Stepwise replacements in a nanobody modelled against a sigma-70 region 2 protein

The target is an RNA polymerase sigma-70 region 2 domain-containing protein from Eubacteriales.

Target sequence: MKPPLKMLIEKYRNNLYTAAFNVCKNAQDAEDVVQDTFLQYWSQKKEFETEQHIRAWLLRVAINKAKNKNNTFFQAKRVPAGGLYGNPGLPVGGVVRIV

Starting nanobody, numbered sequentially along the chain: QVQLQESGGGLVQAGGSLRLSCAASGTISGIDMIGWYRQAPGKEREFVAAILDSGFRLYADSVKGRFTISRDNAKNTVYLQMNSLKPEDTAVYYCAVYRHDEESDYTNEYWGQGTQVTVSS

The two are predicted to dock like this:
Amino acid sequence: MKPPLKMLIEKYRNNLYTAAFNVCKNAQDAEDVVQDTFLQYWSQKKEFETEQHIRAWLLRVAINKAKNKNNTFFQAKRVPAGGLYGNPGLPVGGVVRIV
Amino acid sequence: QVQLQESGGGLVQAGGSLRLSCAASGTISGIDMIGWYRQAPGKEREFVAAILDSGFRLYADSVKGRFTISRDNAKNTVYLQMNSLKPEDTAVYYCAVYRHDEESDYTNEYWGQGTQVTVSS
């Protein structure tokens, strides 16, 4: 199944934002992650068995993209103030660390 | 049947701006999203930007921060403001309409004729 993008955005947009923000701690980055996650869903042809699988996929992609936001040199600060160190990125689902 | 009319293309120098328009007419009920694709010579058509009827916007990474999509619901017209244009933005820009069906909305149903954008260095 592949439900309409409009329905998924209406239903899961806030869940994705909260999950992304909890990881990247930056509102603009979290908004970018949510947009990029739905774009990735829409651009691919994968069909899912259930909506619960779609939800899990959306959350996984969003969390991975948010982790990549943390791993950039300019975004190395995570929870503690002032640090340049961040969690090294995990290349999951095409999400990669950027400089 | 949906008719799409693009306009606003042209020749511009790098760093310049253009504003594209796409007016939709005909049987427009059930349109969930209107957007833009582009195709450079020898390349596949690629996604640029789209706007849903709710106002949610999508942008390709290559245009974020430079292009802004907007919609005039009263006119069924979508605009693409293109700022800080680069030579790699040179392409034919196509307006596309997406309708919801029971299965998915990843397939574009209707396309315009395209409008040429040329960015010189």
């Amino acid at each position: 199944m592949k439900p309409p993008l409009k329905m998924l955005i209406e239903k899961y947009r806030n869940n994705l934002y909260t999950a992304a923000f909890n990881v990247c701690k930056n509102a603009q980055d979290a908004e970018d992650v949510v947009q990029d996650t739905f774009l990735q869903y829409w651009s691919q042809k994968k069909e899912f068995e259930t909506e619960q699988h779609i939800r899990a996929w959306l959350l996984r992609v969003a969390i991975n993209k948010a982790k990549n936001k943390n791993n950039t040199f300019f975004q190395a600060k995570r929870v503690p103030a002032g640090g340049l160190y961040g969690n090294p990125g995990l290349p999951v689902g095409g999400v990669v660390r950027i400089v | 049947q949906v008719q799409l009319q693009e306009s606003g293309g042209g020749l511009v120098q790098a760093g310049g701006s253009l504003r594209l328009s796409c007016a939709a007419s005909g049987t427009i009920s059930g349109i969930d999203m209107i957007g833009w694709y582009r195709q450079a010579p020898g390349k596949e058509r690629e996604f640029v930007a789209a706007i849903l009827d709710s106002g949610f916007r999508l942008y390709a990474d290559s245009v974020k921060g430079r292009f802004t999509i907007s919609r005039d619901n009263a006119k069924n017209t979508v605009y693409l403001q293109m700022n800080s244009l680069k030579p790699e933005d040179t392409a034919v820009y196509y307006c596309a309409v997406y309708r919801h069906d029971e299965e998915s909305d990843y397939t574009n149903e209707y396309w315009g004729q395209g409008t040429q954008v040329t960015v010189s260095s």

All structures and binding effects described here are computed, not measured.

The first step is Y106R, in the binder's CDR3, where Tyr106 rests against target Lys2. The replacement renders the binder far less potent at binding the target, as predicted. No reliable pose emerges. Exchanging an aromatic ring for a positive charge beside a lysine may turn a packing contact into repulsion. The starting design remains the parent, the best design so far, on which the next step is built and judged.

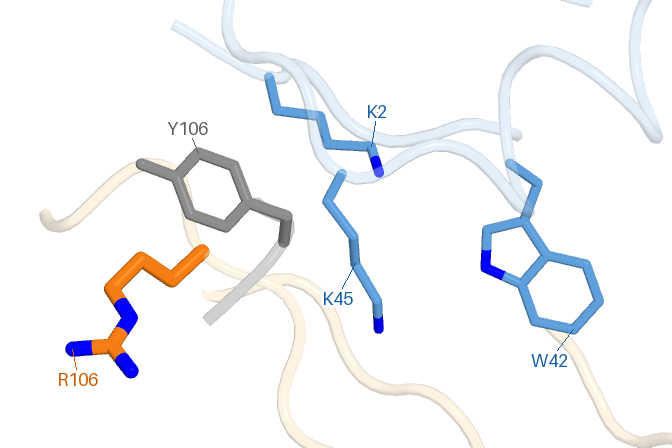
Y106R with target Lys2, Trp42 and Lys45, the old side chain in gray, the new in orange and the target residues in blue. The close-ups each come from a single predicted structure, whose polar contacts are dashed; the text follows the consensus of the predictions, so the two can differ.

The second step, T107H + N108Y, alters two CDR3 residues that have no steady contact with the target. Incorporating the pair is expected to reduce affinity sharply. The variant has no dependable pose and is discarded. The parent's contacts do not explain this, although two bulkier side chains could reshape the loop.

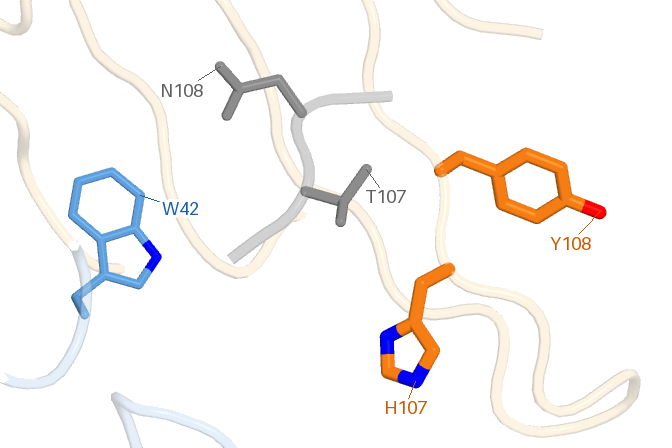
T107H + N108Y on the parent's pose, with target Trp42.

The third step is S54T + L58M + Y98D. In CDR2, Ser54 makes no steady contact and Leu58 lies against target Leu39 and Trp42, while Tyr98 of CDR3 also meets Trp42. When it comes to this combination, predicted binding gets much worse. The binding mode becomes uncertain, and the parent is kept. Altering two partners of Trp42 at once may unsettle this arrangement, but no single replacement can be blamed.

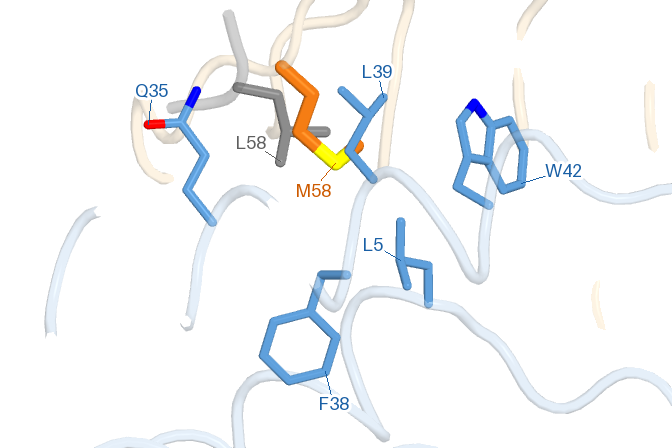
L58M with target Leu5, Gln35, Phe38, Leu39 and Trp42.

The fourth step, L58M + Y106G, changes the leucine on target Leu39 and Trp42 and the tyrosine on target Lys2. It would seem that the pair leaves computed affinity far lower. No convincing complex forms, so neither is retained. Glycine removes the ring that meets Lys2 and may loosen CDR3, a more drastic change than one nonpolar chain for another.

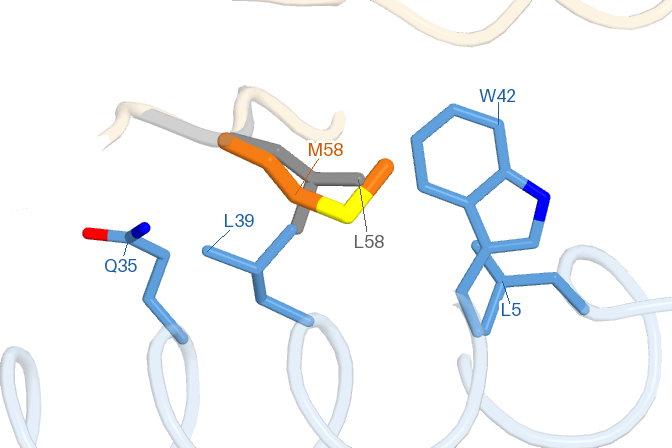
L58M on the parent's pose, with target Leu5, Gln35, Leu39 and Trp42.

The fifth step is D53Q + D101S + D105G + Y106W. Asp53 in CDR2 packs against target Lys6 and forms a salt bridge with it. In CDR3, Asp101 grazes target Pro4, Asp105 grazes Pro4 and Leu5, and Tyr106 contacts Lys2. The set renders the modelled binder much less potent. Its placement is unresolved, and it is dropped. Removing three negative charges, including the partner of Lys6, plausibly suits this lysine-bearing stretch of the target poorly.

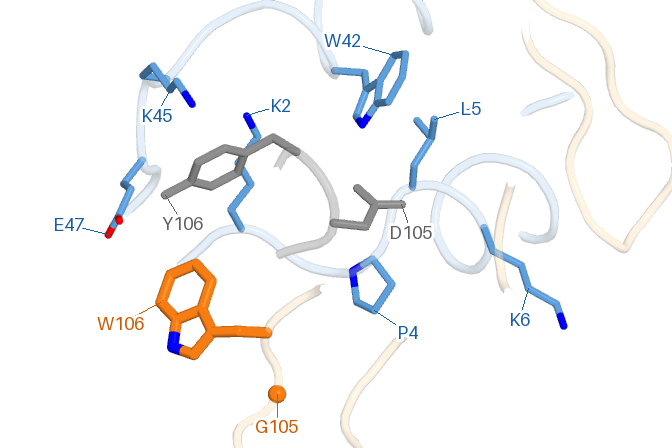
Y106W and D105G on the parent's pose, with target residues including Lys2, Pro4, Leu5 and Lys6.

The sixth step, H100Y + S104T, enlarges the CDR3 residues that touch target Pro4 and Lys2, respectively. Incorporating both is predicted to reduce affinity greatly. No trustworthy pose is found, and the parent stands. The contacts offer no clear reason for so large an effect from modest changes.

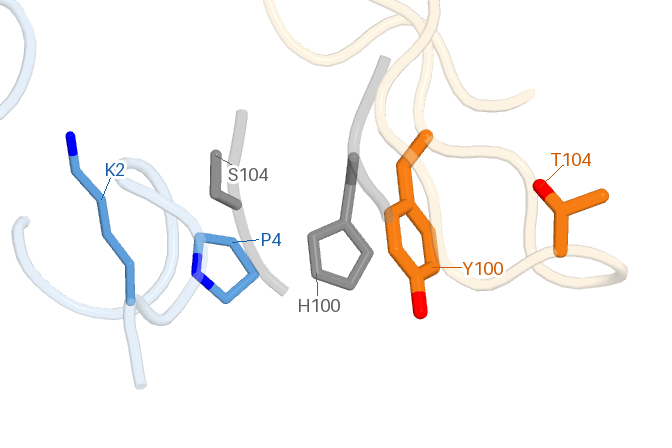
H100Y + S104T on the parent's pose, with target Lys2 and Pro4.

The seventh step is R57P + H100Y + T107H + E109D. Arg57 in CDR2 only brushes target Gln35, His100 rests on target Pro4, and Thr107 and Glu109 in CDR3 have no steady partner. With these four, predicted binding gets better, and the variant becomes the parent. The pose shifts, yet Pro57 still brushes Gln35, Tyr100 sits on Pro4, and His107 and Asp109 make no steady contact. Proline may stiffen CDR2, and tyrosine offers Pro4 a broader ring, but neither effect is isolated. H100Y and T107H each appeared in a rejected variant, so their context evidently matters.

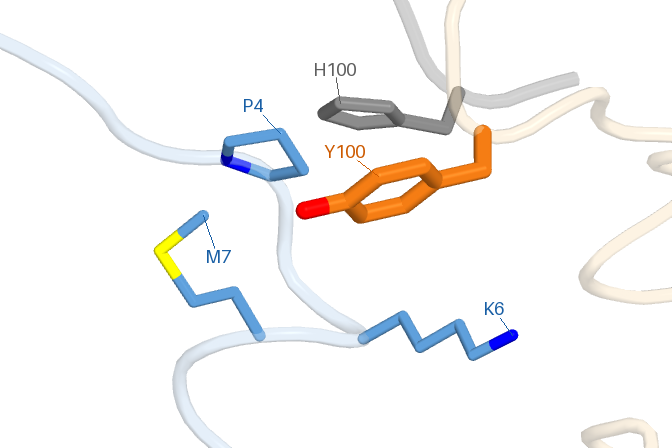
H100Y with target Pro4, Lys6 and Met7, the earlier binder laid onto the new pose.

The eighth step is D53G + F56L + Y98K. Asp53 pairs with target Lys6, Phe56 in CDR2 nestles among target Ile9, Arg13, Val34, Gln35 and Phe38, and Tyr98 meets Trp42. It would seem that the trio leaves predicted affinity far lower. The variant lacks a reliable pose and is set aside. Losing the salt bridge while altering two packing sites probably costs too much at once.

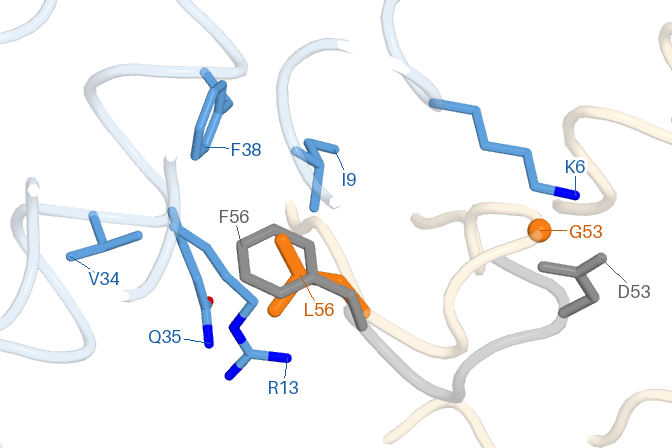
F56L and D53G on the parent's pose, with target Lys6, Ile9, Arg13, Val34, Gln35 and Phe38.

The ninth step, Y100V + Y106L + N108W, lies wholly in CDR3. Tyr100 contacts target Pro4, whereas Tyr106, in this parent, and Asn108 have no steady partner. The set renders the binder far less potent in the prediction. No pose is well supported, and the parent is unchanged. Valine may cover Pro4 less well than a ring does, and tryptophan may crowd the loop.

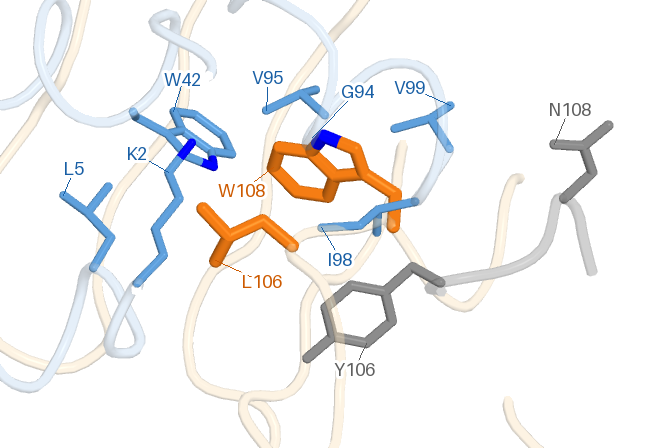
Y106L and N108W on the parent's pose, with target residues including Lys2, Leu5, Trp42 and Val95.

The tenth step is L58M + E103R. Leu58 lies on target Leu39 and Trp42, and Glu103 in CDR3 makes no steady contact. Incorporating the pair is predicted to boost affinity, and both are carried forward. In a shifted pose, Met58 keeps both partners, Arg103 has none, and binder Asp105 gains contact with target Lys2. Flexible methionine may adapt well to this nonpolar patch, though the credit cannot be divided. Its acceptance suggests that the losses in the third and fourth steps depended on the accompanying residues.

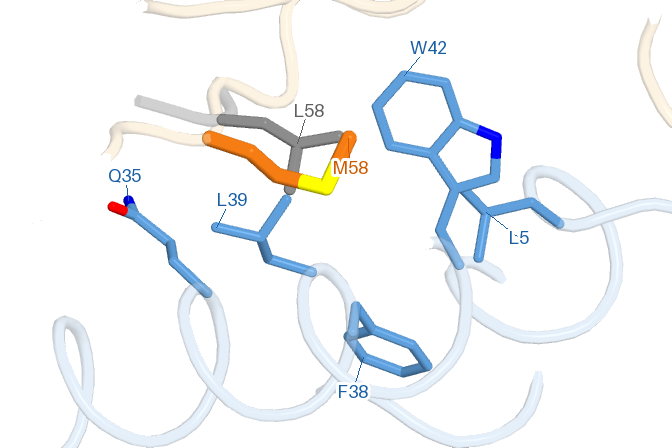
L58M with target Leu5, Gln35, Phe38, Leu39 and Trp42.

The eleventh step is M33A + L52T + Y98D. Met33 in CDR1 touches target Leu5 and Trp42, Leu52 in CDR2 touches Lys6 and Ile9, and Tyr98 touches Trp42. As for this combination, modelled binding gets better, giving a new parent. The pose shifts again. Ala33 keeps Trp42, Thr52 moves onto Leu5, and Asp98 both packs against Trp42 and hydrogen bonds to it. Binder Asp32 gains packing with target Pro4 and Leu5 and a hydrogen bond to the Leu5 backbone. Pro57 loses Gln35, and Tyr100 loses Pro3 and a bond to the Lys2 backbone. Three smaller side chains may let the target settle closer to CDR1. Y98D, rejected in the third step, is compatible with this roomier setting.

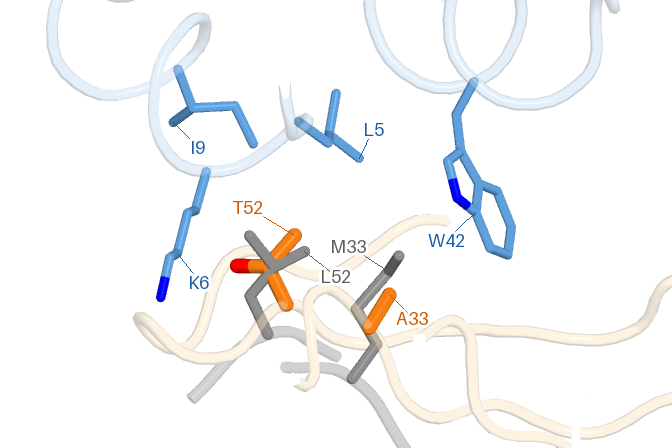
L52T and M33A with target Leu5, Lys6, Ile9 and Trp42.

The twelfth step is D32E + A50V + Y100S + D105G. Asp32 packs with target Pro4 and Leu5 and hydrogen bonds to the backbone of Leu5 and Lys6. Ala50 in CDR2 abuts target Trp42, Tyr100 covers Pro4, and Asp105 skims Lys2. It would seem that the set leaves computed affinity much lower. No dependable complex results, and the parent stays. Valine may crowd Trp42 and serine may expose Pro4, among other possible causes.

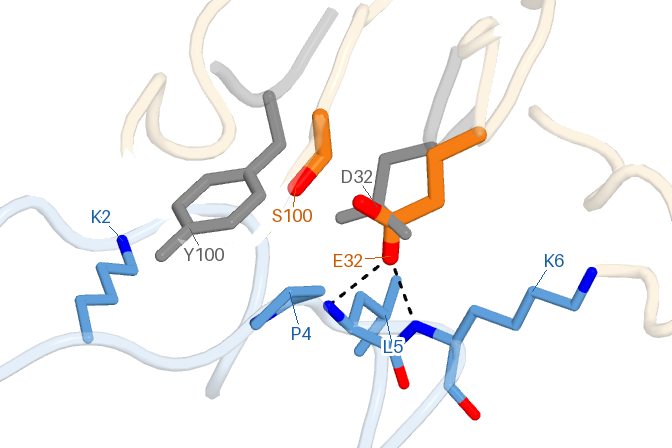
D32E and Y100S with target Lys2, Pro4, Leu5 and Lys6.

The thirteenth step, D32E + D98Y, changes the aspartate that binds the target's Leu5 and Lys6 backbone and the one bonded to Trp42. The pair renders the binder far less potent by prediction and is not kept. Glu32 preserves the contacts of Asp32, while Tyr98 packs against Trp42 without the hydrogen bond. The pose shifts, with Thr52 losing target Leu5 and His107 losing a bond it had acquired to the Lys2 backbone. The larger side chains may disturb the closer fit, although their separate effects are unknown.

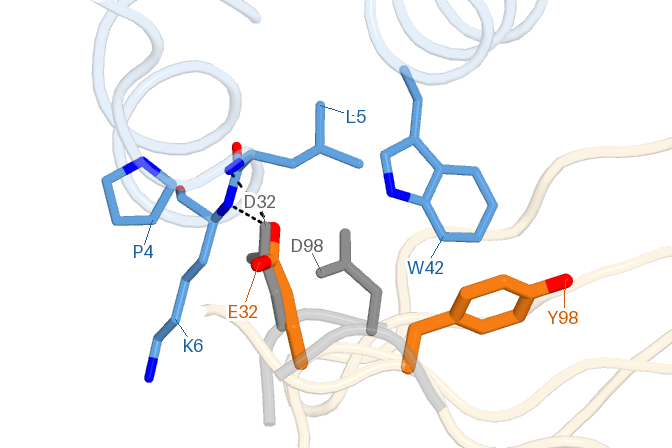
D32E + D98Y with target Pro4, Leu5, Lys6 and Trp42.

The fourteenth step is I34T, at a CDR1 residue with no steady target contact. Incorporating it is expected to boost affinity, and it joins the parent. Thr34 has no steady contact either, and Met58 loses its packing with target Trp42. The contacts do not explain the gain, which may come indirectly through the shape of CDR1.

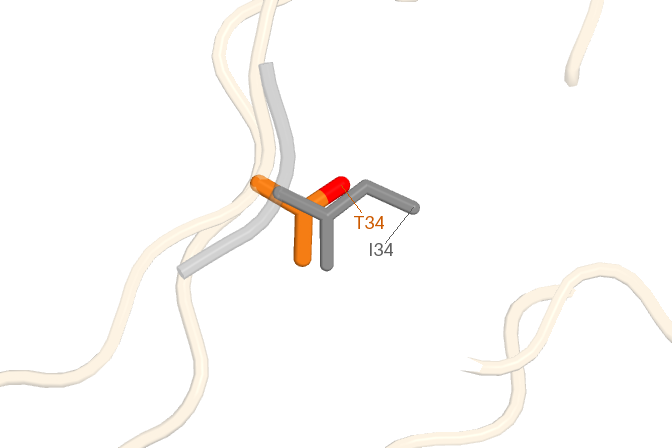
I34T, with no target residue close enough to be drawn.

The fifteenth step is F56M + Y106V. Phe56 contacts target Ile9, Arg13, Val34, Gln35 and Phe38, and Tyr106 has no steady partner. When it comes to this pair, predicted binding gets better, and both are retained. Met56 keeps all those partners except Val34, and Val106 has none. As the pose shifts, Thr52 trades target Leu5 for Ile9, Pro57 regains Gln35, and Met58 gives up Leu5 and recovers Trp42. A pliable chain at position 56 may help CDR2 seat against the helical surface, though Val106 could also contribute. The tyrosine that seemed important in the starting pose is dispensable here.

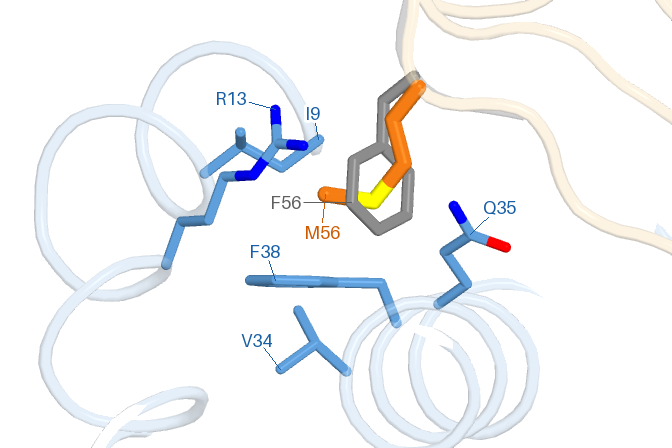
F56M with target Ile9, Arg13, Val34, Gln35 and Phe38, the earlier binder laid onto the new pose.

The sixteenth step is D32E + A50P + N108S. Asp32 engages target Pro4, Leu5 and Lys6, Ala50 abuts Trp42, and Asn108 has no steady contact. It would seem that these replacements leave predicted affinity far lower. The pose is uncertain, and the parent is kept. Proline may distort the strand beside Trp42, and the longer glutamate may fit less well against the target backbone.

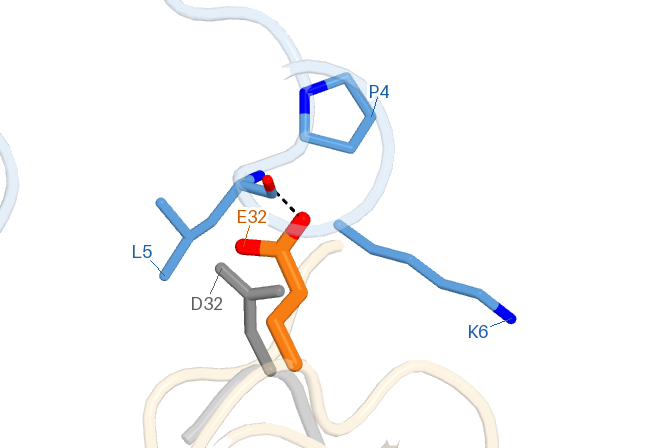
D32E with target Pro4, Leu5 and Lys6.

The seventeenth step is D32V + A50T + H107M. Asp32 and Ala50 have the same partners as before, while His107 packs with target Pro4 and hydrogen bonds to the Lys2 backbone. The set renders the modelled binder much less potent. It yields no reliable pose and is discarded. Valine and methionine lack the polar groups of the residues they replace, and threonine may crowd Trp42.

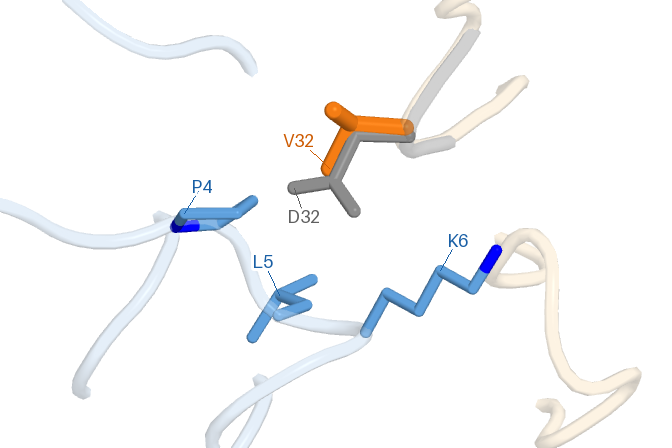
D32V on the parent's pose, with target Pro4, Leu5 and Lys6.

The best design overall comes from the fifteenth step. It carries M33A + I34T + L52T + F56M + R57P + L58M + Y98D + H100Y + E103R + Y106V + T107H + E109D, and is predicted to bind far better than the start, with a confidently modelled interface.

Final sequence: QVQLQESGGGLVQAGGSLRLSCAASGTISGIDATGWYRQAPGKEREFVAAITDSGMPMYADSVKGRFTISRDNAKNTVYLQMNSLKPEDTAVYYCAVDRYDERSDVHNDYWGQGTQVTVSS

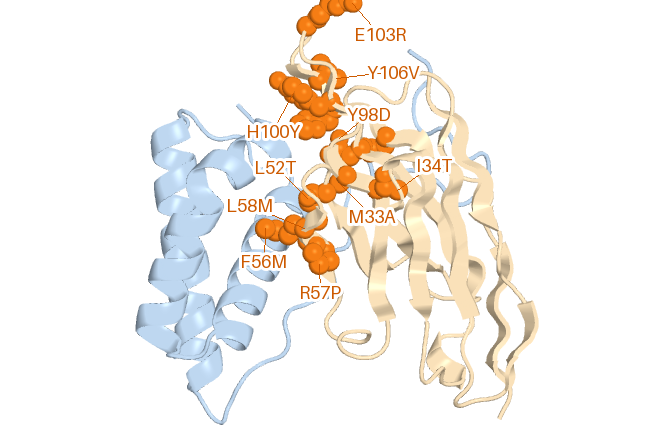
The final complex, with the target pale blue, the binder pale orange and side chains that differ from the start as orange spheres.

The predictions favor a binder that surrounds target Trp42 with small Ala33 and Ala50, hydrogen-bonding Asp98, and nonpolar Phe47 and Met58, the last two also covering Leu39. On the neighbouring helical surface they favor flexible Met56 against target Ile9, Arg13, Gln35 and Phe38, flanked by compact Thr52 and Pro57. Near the target's N terminus they favor short, acidic Asp32 for the Leu5 and Lys6 backbone, Asp53 for the Lys6 charge, and the rings of Tyr100 and His107 on Pro4. Binder Lys64 and Asp109 add salt bridges to target Asp36 and Arg97, and Trp111 rests on target Gly94, while binder Asp61 remains near the like charge of Asp36.

The predictions disfavor replacing Asp32 or Asp53, enlarging Ala50, removing the ring at position 100, and placing a large aromatic at 108. Each was tested only alongside other replacements, so these cautions are provisional. Arginine at 106 is disfavored on its own, in the starting pose where that position faces target Lys2.